User: The target is a TLC domain-containing protein from a viral metagenome: METFIALISVTSFTALFSMLDRALTYKGFEGVYYIVHSLHNAAIVLTTIPDLYHTFTDLYHVDTYPPNYLAIQLCFALHLYHVALYYPKFRFDDWLHHILMVGLALPIGSLEMSHTFTGLSLFFTTGLPGGIDYALLALNRNGLITRNTEKGINTFLNVWIRSPGCCGMAALGIASMLSSPDHFSILALVPCILNYWNGQYFMKQVVEDYANLNR

The starting design is a 71-residue minibinder: GLSFSERSIDAFNEILDLLDNGEAPDIDAIAKKYGVDAEDFFNFLYHSYSDDFKDLIDDLEEKYKAEKAAQ

Co-folded model of the target and the binder:
């Protein structure tokens, strides 16, 4: 029953993203994937605001809130849409990333985290900072800003928002698990560690990109 | 002496500047200018730059291969 509803939801969002992509491509926009991804990230921001609110106002009871299944379903749908429309351009690393995300990371996160930390994680990993950058990437592909401007802003977003947010979520998730172990499984450490790694890994890459651009 | 990595970064920066100005880069000319093999150059870019550049790098390589195949 819950699985059937989730399947309908993921399929519907996958179709929506795919149809939007095709409509924008027909209209002649460049960087269409970036546009769709930016809109997905806006939806992630909107659906995860309650998780941020509960974290900052009710931290000691965050395990009493239901997991953010809608945000998880949107993230699943984005990855399926990306595979469905862009697989001919996938290299081995792209396939590995999508198999690991869809097959391991998202299922573990959805099964092991029954509280607000799933939403907090998605807000920082694929929500606000990335949403702004995907919009900037789309602007760059359509000739409206330079790559140097996009990377300068994205460097700021990663250093001051995305990485600290990912690291902060990991710390709060681990601290919450240690304080109330009956509400967490040991497998919830996996999303926390991956969230920390994701924040650090992408920040390093973006800073290095920006340094290279300014050689 | 610049290393292969340094020459590839400089070559890519020239390509990015051209694209930012609405100009089509001549990959063969740029590769010759910086002394880099085009295949090695694209492989370096793909593995050295963030995912933010991946679509662009793939598009550039695809166009380059199509142009070489037409010659």
């Amino acid at each position: 029953m819950e699985t059937f509803i989730a399947l309908i939801s993921v399929t519907s969002f996958t179709a929506l993203f795919s149809m939007l992509d095709r409509a924008l491509t027909y209209k002649g926009f460049e960087g269409v994937y970036y546009i769709v991804h930016s809109l997905h990230n806006a939806a992630i921001v909107l659906t995860t605001i309650p998780d941020l609110y509960h974290t900052f106002t009710d931290l000691y009871h965050v395990d009493t809130y239901p997991p953010n299944y809608l945000a998880i379903q949107l993230c699943f749908a984005l990855h399926l849409y990306h595979v469905a429309l862009y697989y001919p351009k996938f290299r081995f690393d792209d396939w590995l990333h999508h198999i690991l995300m869809v097959g391991l990371a998202l299922p573990i996160g959805s099964l092991e985290m029954s509280h607000t930390f799933t939403g907090l994680s998605l807000f920082f990993t694929t929500g606000l900072p990335g949403g702004i950058d995907y919009a900037l990437l789309a602007l760059n592909r359509n000739g409206l800003i330079t790559r140097n401007t996009e990377k300068g802003i994205n460097t700021f977003l990663n250093v001051w928002i995305r990485s600290p947010g990912c690291c902060g979520m990991a710390a709060l998730g681990i601290a919450s698990m240690l304080s109330s172990p009956d509400h967490f499984s040991i497998l919830a450490l996996v999303p926390c560690i991956l969230n920390y790694w994701n924040g650090q890994y992408f920040m390093k890459q973006v800073v290095e990109d920006y340094a290279n651009l300014n050689r | 002496g610049l290393s292969f990595s340094e020459r590839s970064i400089d070559a890519f920066n020239e390509i990015l500047d051209l694209l930012d100005n609405g100009e089509a880069p001549d990959i063969d000319a740029i590769a010759k200018k910086y002394g880099v093999d085009a295949e090695d150059f694209f492989n370096f870019l793909y593995h050295s730059y963030s995912d933010d550049f991946k679509d662009l790098i793939d598009d550039l390589e695809e166009k380059y291969k199509a142009e070489k195949a037409a010659q």

How does it sit?

Expert: All structures and outcomes here are computed, not measured. The binder's first helix lies against target Asn212, Leu213 and Arg215. Its loop around Ser50 meets target Gln205 and Asp209, and its largely acidic fourth helix faces target Lys89, Arg91, Arg141 and Lys151. Each round mutates the template, the best design so far.

User: What do Asp20Tyr, Ser50Tyr and Phe53Gln do?

Expert: They are predicted to weaken binding greatly. Binder Tyr20 loses the hydrogen bonds to target Asn140 and Arg147. Tyr50 reaches target Phe202 but gives up serine's side-chain hydrogen bond to Asp209, which Gln53 also leaves. The added bulk probably cannot repay those losses.

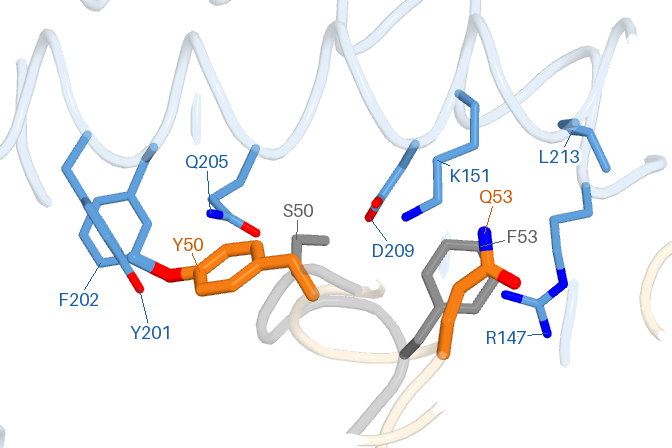
Ser50Tyr and Phe53Gln near target Gln205 and Asp209, with old side chains gray, new ones orange and target residues blue. Dashes in these pictures mark polar contacts in a single prediction; the discussion ignores those that don't recur across predictions.

User: And Asn13Gly, Leu16His, Phe53Arg and Glu61Met?

Expert: The design ranks far lower, with no reliable placement. Glycine cannot make binder Asn13's hydrogen bond to the target's Asn212 backbone, and methionine cannot pair with target Arg91. Arg53 might also be repelled by target Arg147 and Lys151.

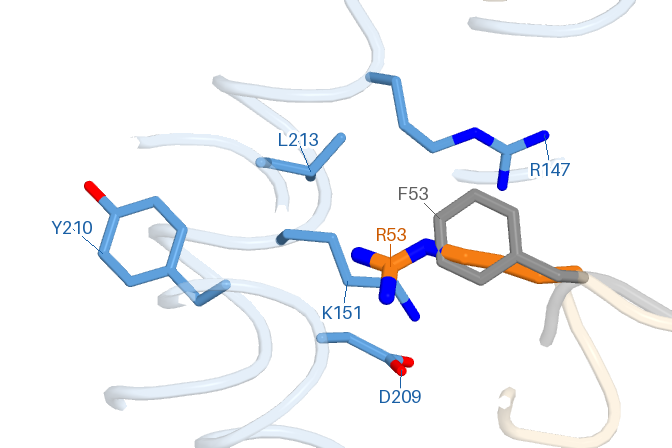
Phe53Arg laid onto the earlier pose, near target Arg147 and Lys151.

User: What about Asp28Glu, Asp52Asn and Leu56Tyr?

Expert: This variant is predicted to bind more weakly. Binder Asn52 hydrogen-bonds to target Asp133 but loses the salt bridge to Lys151, suggesting the charge is useful despite acidic neighbours. Glu28 and Tyr56 make little contact.

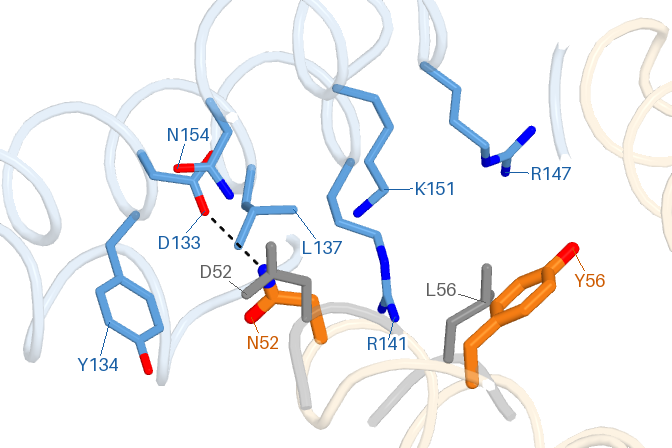
Asp52Asn and Leu56Tyr near target Asp133, Arg141 and Lys151.

User: How do Glu6Ile, Tyr46Trp, Asp52His and Asp55Leu fare?

Expert: They rank far lower, and the pose becomes uncertain. Removing the binder acids that pair with target Arg215 and Lys151 is a plausible cause.

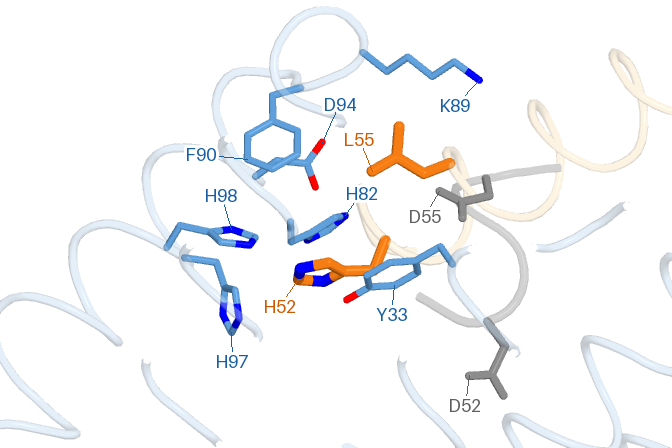
Asp52His and Asp55Leu laid onto the earlier pose, with target Tyr33, Lys89 and Asp94.

User: What happens with Leu56Ile and Glu67Lys?

Expert: The pair is predicted to strengthen binding and becomes the template. Binder Ile56 only grazes target Arg147, and Lys67 has no stable partner. Binder Asp20 trades a backbone hydrogen bond with Arg147 for a salt bridge, but it also does so in round three, so the gain remains unexplained.

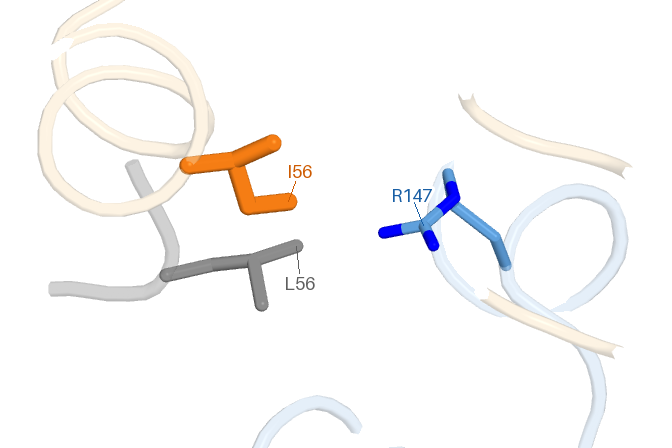
Leu56Ile beside target Arg147.

User: How about Ile9Gly, Ala31Val and Lys54His?

Expert: Predicted binding is much weaker. Binder Gly9 loses most of isoleucine's packing against target Asn212 and Arg215, while His54 loses the salt bridge to target Asp94. Glycine may also loosen the helix.

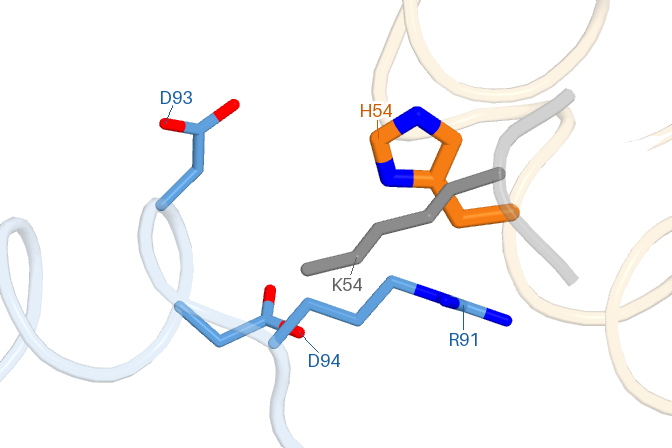
Lys54His near target Arg91, Asp93 and Asp94.

User: And Tyr46Lys, Tyr49Lys and Phe53His?

Expert: They rank lower. Binder Lys46 still touches target Arg91, and Lys49 and His53 gain polar bonds to target Asp209. These may not offset losing Tyr49's packing on target Asn212 and binder Glu6's salt bridge to Arg215.

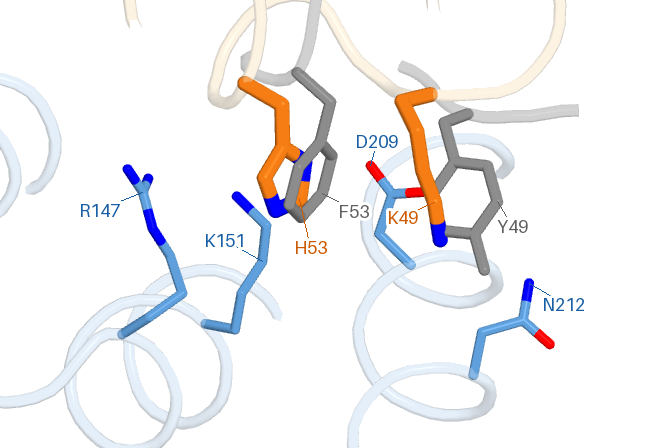
Phe53His and Tyr49Lys near target Asp209 and Asn212.

User: What do Ala31Leu and Ser48Asp change?

Expert: The binder is predicted to bind more weakly. Neither new side chain holds onto the target. Binder Asp20 reverts to its starting contacts, but no clear cause emerges.

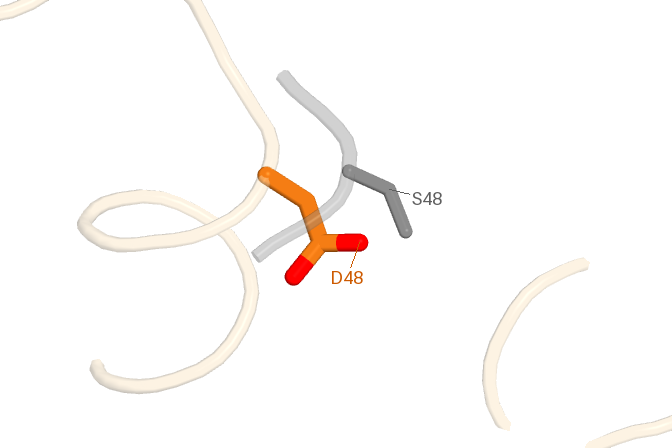
Ser48Asp, with no target residue close enough to draw.

User: What of Glu6Gln, Asn13Ile, Tyr49Phe and Asp52His?

Expert: The result ranks far lower and has no dependable pose. The binder loses groups that bond to target Arg215, Asn212 and Lys151, so the damage may be cumulative.

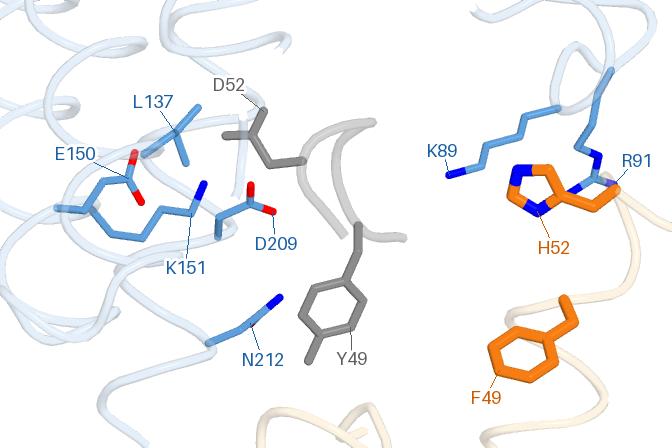
Asp52His and Tyr49Phe laid onto the earlier pose, near target Lys151 and Asn212.

User: How do Ser48Asp and Phe53Ser do together?

Expert: They are predicted to weaken binding. Binder Ser53 replaces ring packing on target Arg147, Lys151 and Asp209 with hydrogen bonds to Arg147 and Asp209, while Asp48 only brushes the target. Binder Glu6 also loses its salt bridge, leaving the cause open.

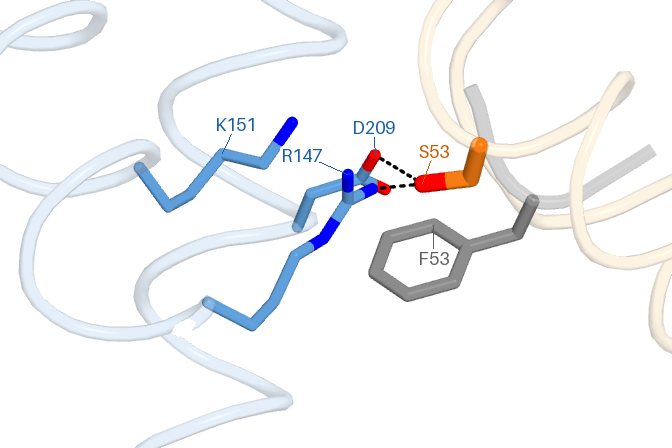
Phe53Ser among target Arg147, Lys151 and Asp209.

User: And Ile9Ser, Asn13Thr and Asp52Glu?

Expert: That combination ranks far lower, without a trustworthy pose. The shorter binder Ser9 and Thr13 may fall short of target Asn212. Glu52 keeps the charge, but its extra length may fit poorly beside target Lys151.

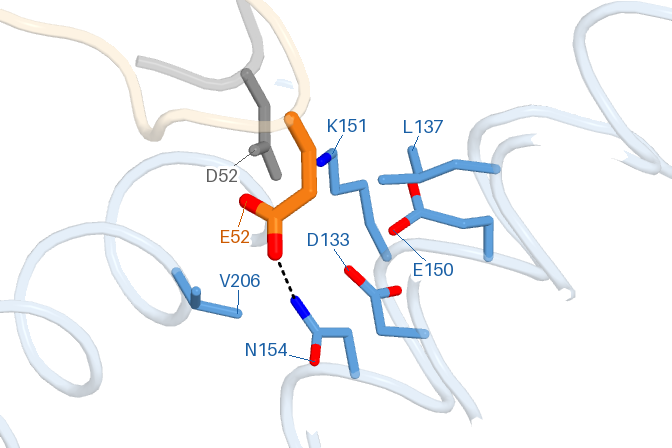
Asp52Glu near target Glu150 and Lys151.

User: What follows from Leu2Val and Tyr49Thr?

Expert: Binding is predicted to weaken sharply, and the placement is doubtful. Binder Leu2 only skims target Arg215, so losing the Tyr49 ring against target Asn212 seems the likelier cause.

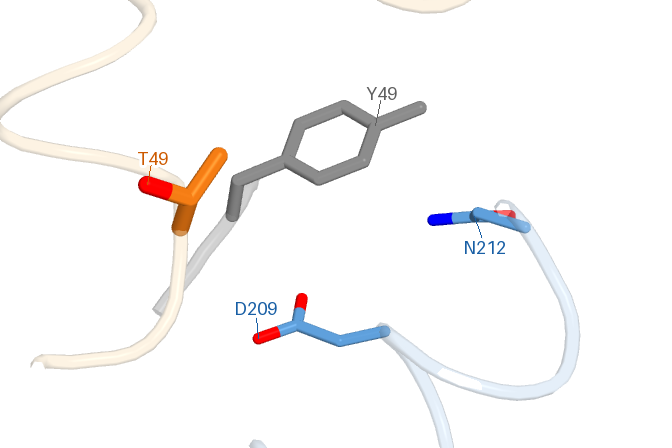
Tyr49Thr near target Asp209 and Asn212.

User: How about Glu6Ser, Ile9Leu, Lys54Val and Asp58Asn?

Expert: These rank far lower. Binder Leu9 preserves the packing, and Ser6 hydrogen-bonds to target Arg215. However, the salt bridges to target Arg215, Asp94 and Arg91 from the mutated positions disappear, suggesting that neutral substitutes are inadequate.

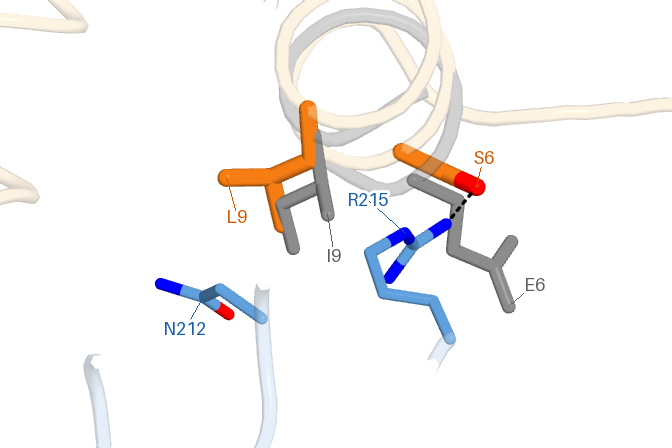
Ile9Leu and Glu6Ser beside target Asn212 and Arg215.

User: What about Ile27Val, Asn43Ser and Ser48Asp?

Expert: This design is predicted to bind more tightly and becomes the template. None of the new side chains makes firm contact. Binder Asp52 and Asp55 gain hydrogen bonds to target Tyr34, while Asp58 releases Arg91. The benefit may be indirect, since Ser48Asp also appears in lower-ranked designs.

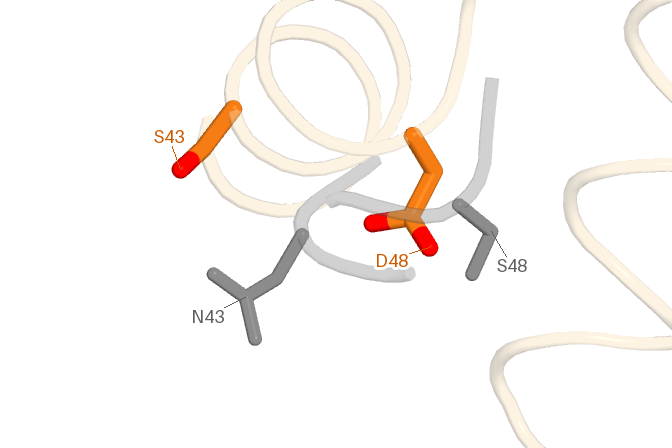
Ser48Asp and Asn43Ser, with no target residue close enough to draw.

User: And Asn13Leu with Leu16Trp?

Expert: They rank far lower, with no convincing pose. Leucine removes the side-chain hydrogen bond to target Asn212, and tryptophan may crowd target Arg147 and Leu213.

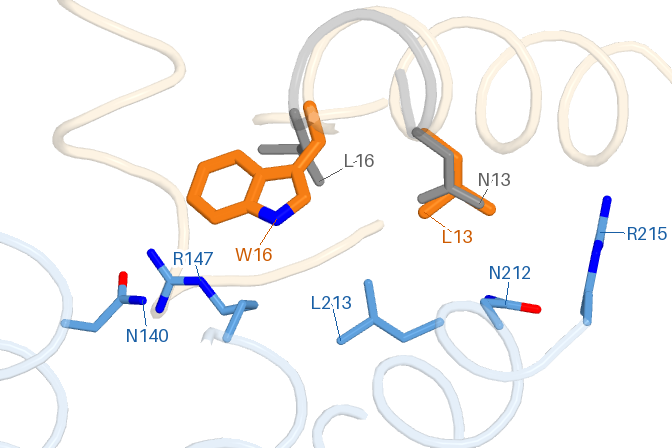
Asn13Leu and Leu16Trp near target Arg147, Asn212 and Leu213.

User: What do Ala38Val, Leu45Pro, Tyr46Trp and Phe53Ser do?

Expert: The design ranks higher, and all four mutations enter the template. Binder Trp46 leaves target Arg91, Ser53 trades ring packing for a hydrogen bond to target Asp209, and Val38 and Pro45 have no lasting contact. Binder His47 now bonds through its backbone to target Gln205, and Asp48 pairs with target Lys204. Proline may reshape the loop, but no mutation is isolated.

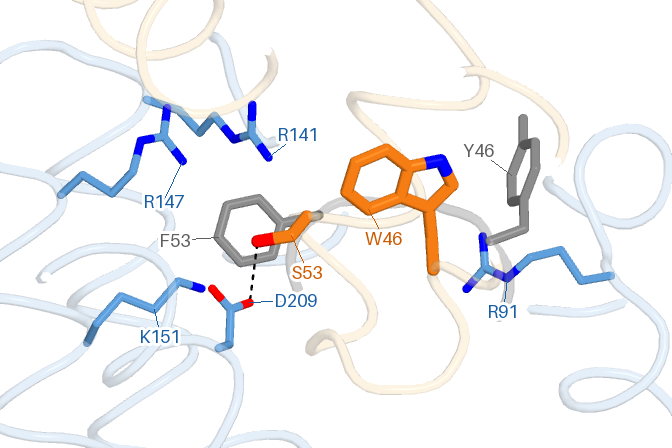
Phe53Ser and Tyr46Trp with target Arg91, Arg147 and Asp209.

User: How do Ile9Pro and Leu16Asp fare?

Expert: They are predicted to weaken binding greatly, leaving the pose unresolved. Proline probably disrupts the binder helix at target Asn212 and Arg215, while aspartate removes leucine's nonpolar packing on target Arg147.

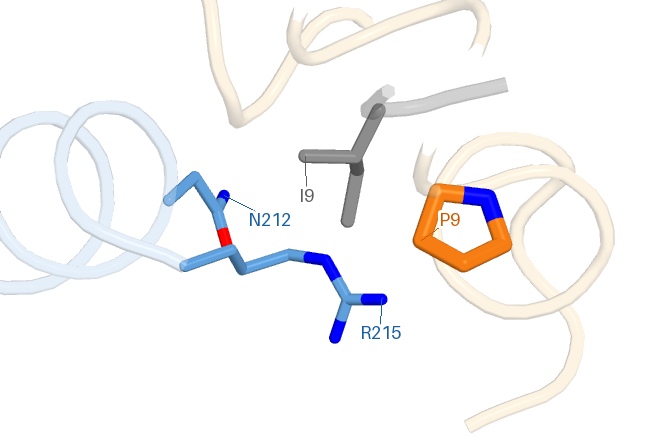
Ile9Pro laid onto the earlier pose, beside target Asn212 and Arg215.

User: Which design is best overall?

Expert: The one from round sixteen, which also carries the mutations of rounds five and fourteen. It ranks far higher than the start and has a confidently predicted interface.

Its sequence is: GLSFSERSIDAFNEILDLLDNGEAPDVDAIAKKYGVDVEDFFSFPWHDYSDDSKDIIDDLEEKYKAKKAAQ

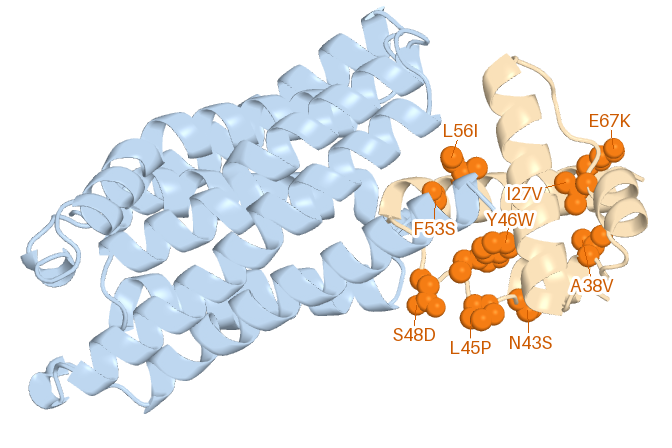
The final complex, with the target pale blue, the binder pale orange and mutated side chains as orange spheres.

User: What does this target want from a binder?

Expert: The predictions favor acids facing its basic residues: binder Glu6 and Asp10 at target Arg215, Asp20 at Arg147, Asp48 at Lys204, Asp52 at Lys151, Asp51, Asp55 and Asp58 at Arg91, and Glu62 at Lys89. Binder Lys54 supplies the opposite charge for target Asp93 or Asp94.

Around target Asn212, they favor aliphatic packing from binder Ile9, a hydrogen bond from Asn13 and the ring of Tyr49. Binder Leu16 packs against target Arg147, and the small hydroxyls of Ser50 and Ser53 suit target Asp209, although Ser53 ranks higher only alongside other changes.

They disfavor neutralizing the paired charges at binder positions 6, 52 and 54, replacing Asn13 or Tyr49, and putting glycine or proline in the first helix. Because mutations come in groups, these preferences are inferences. The predicted gains all preserve those contacts and mostly alter residues with little direct contact.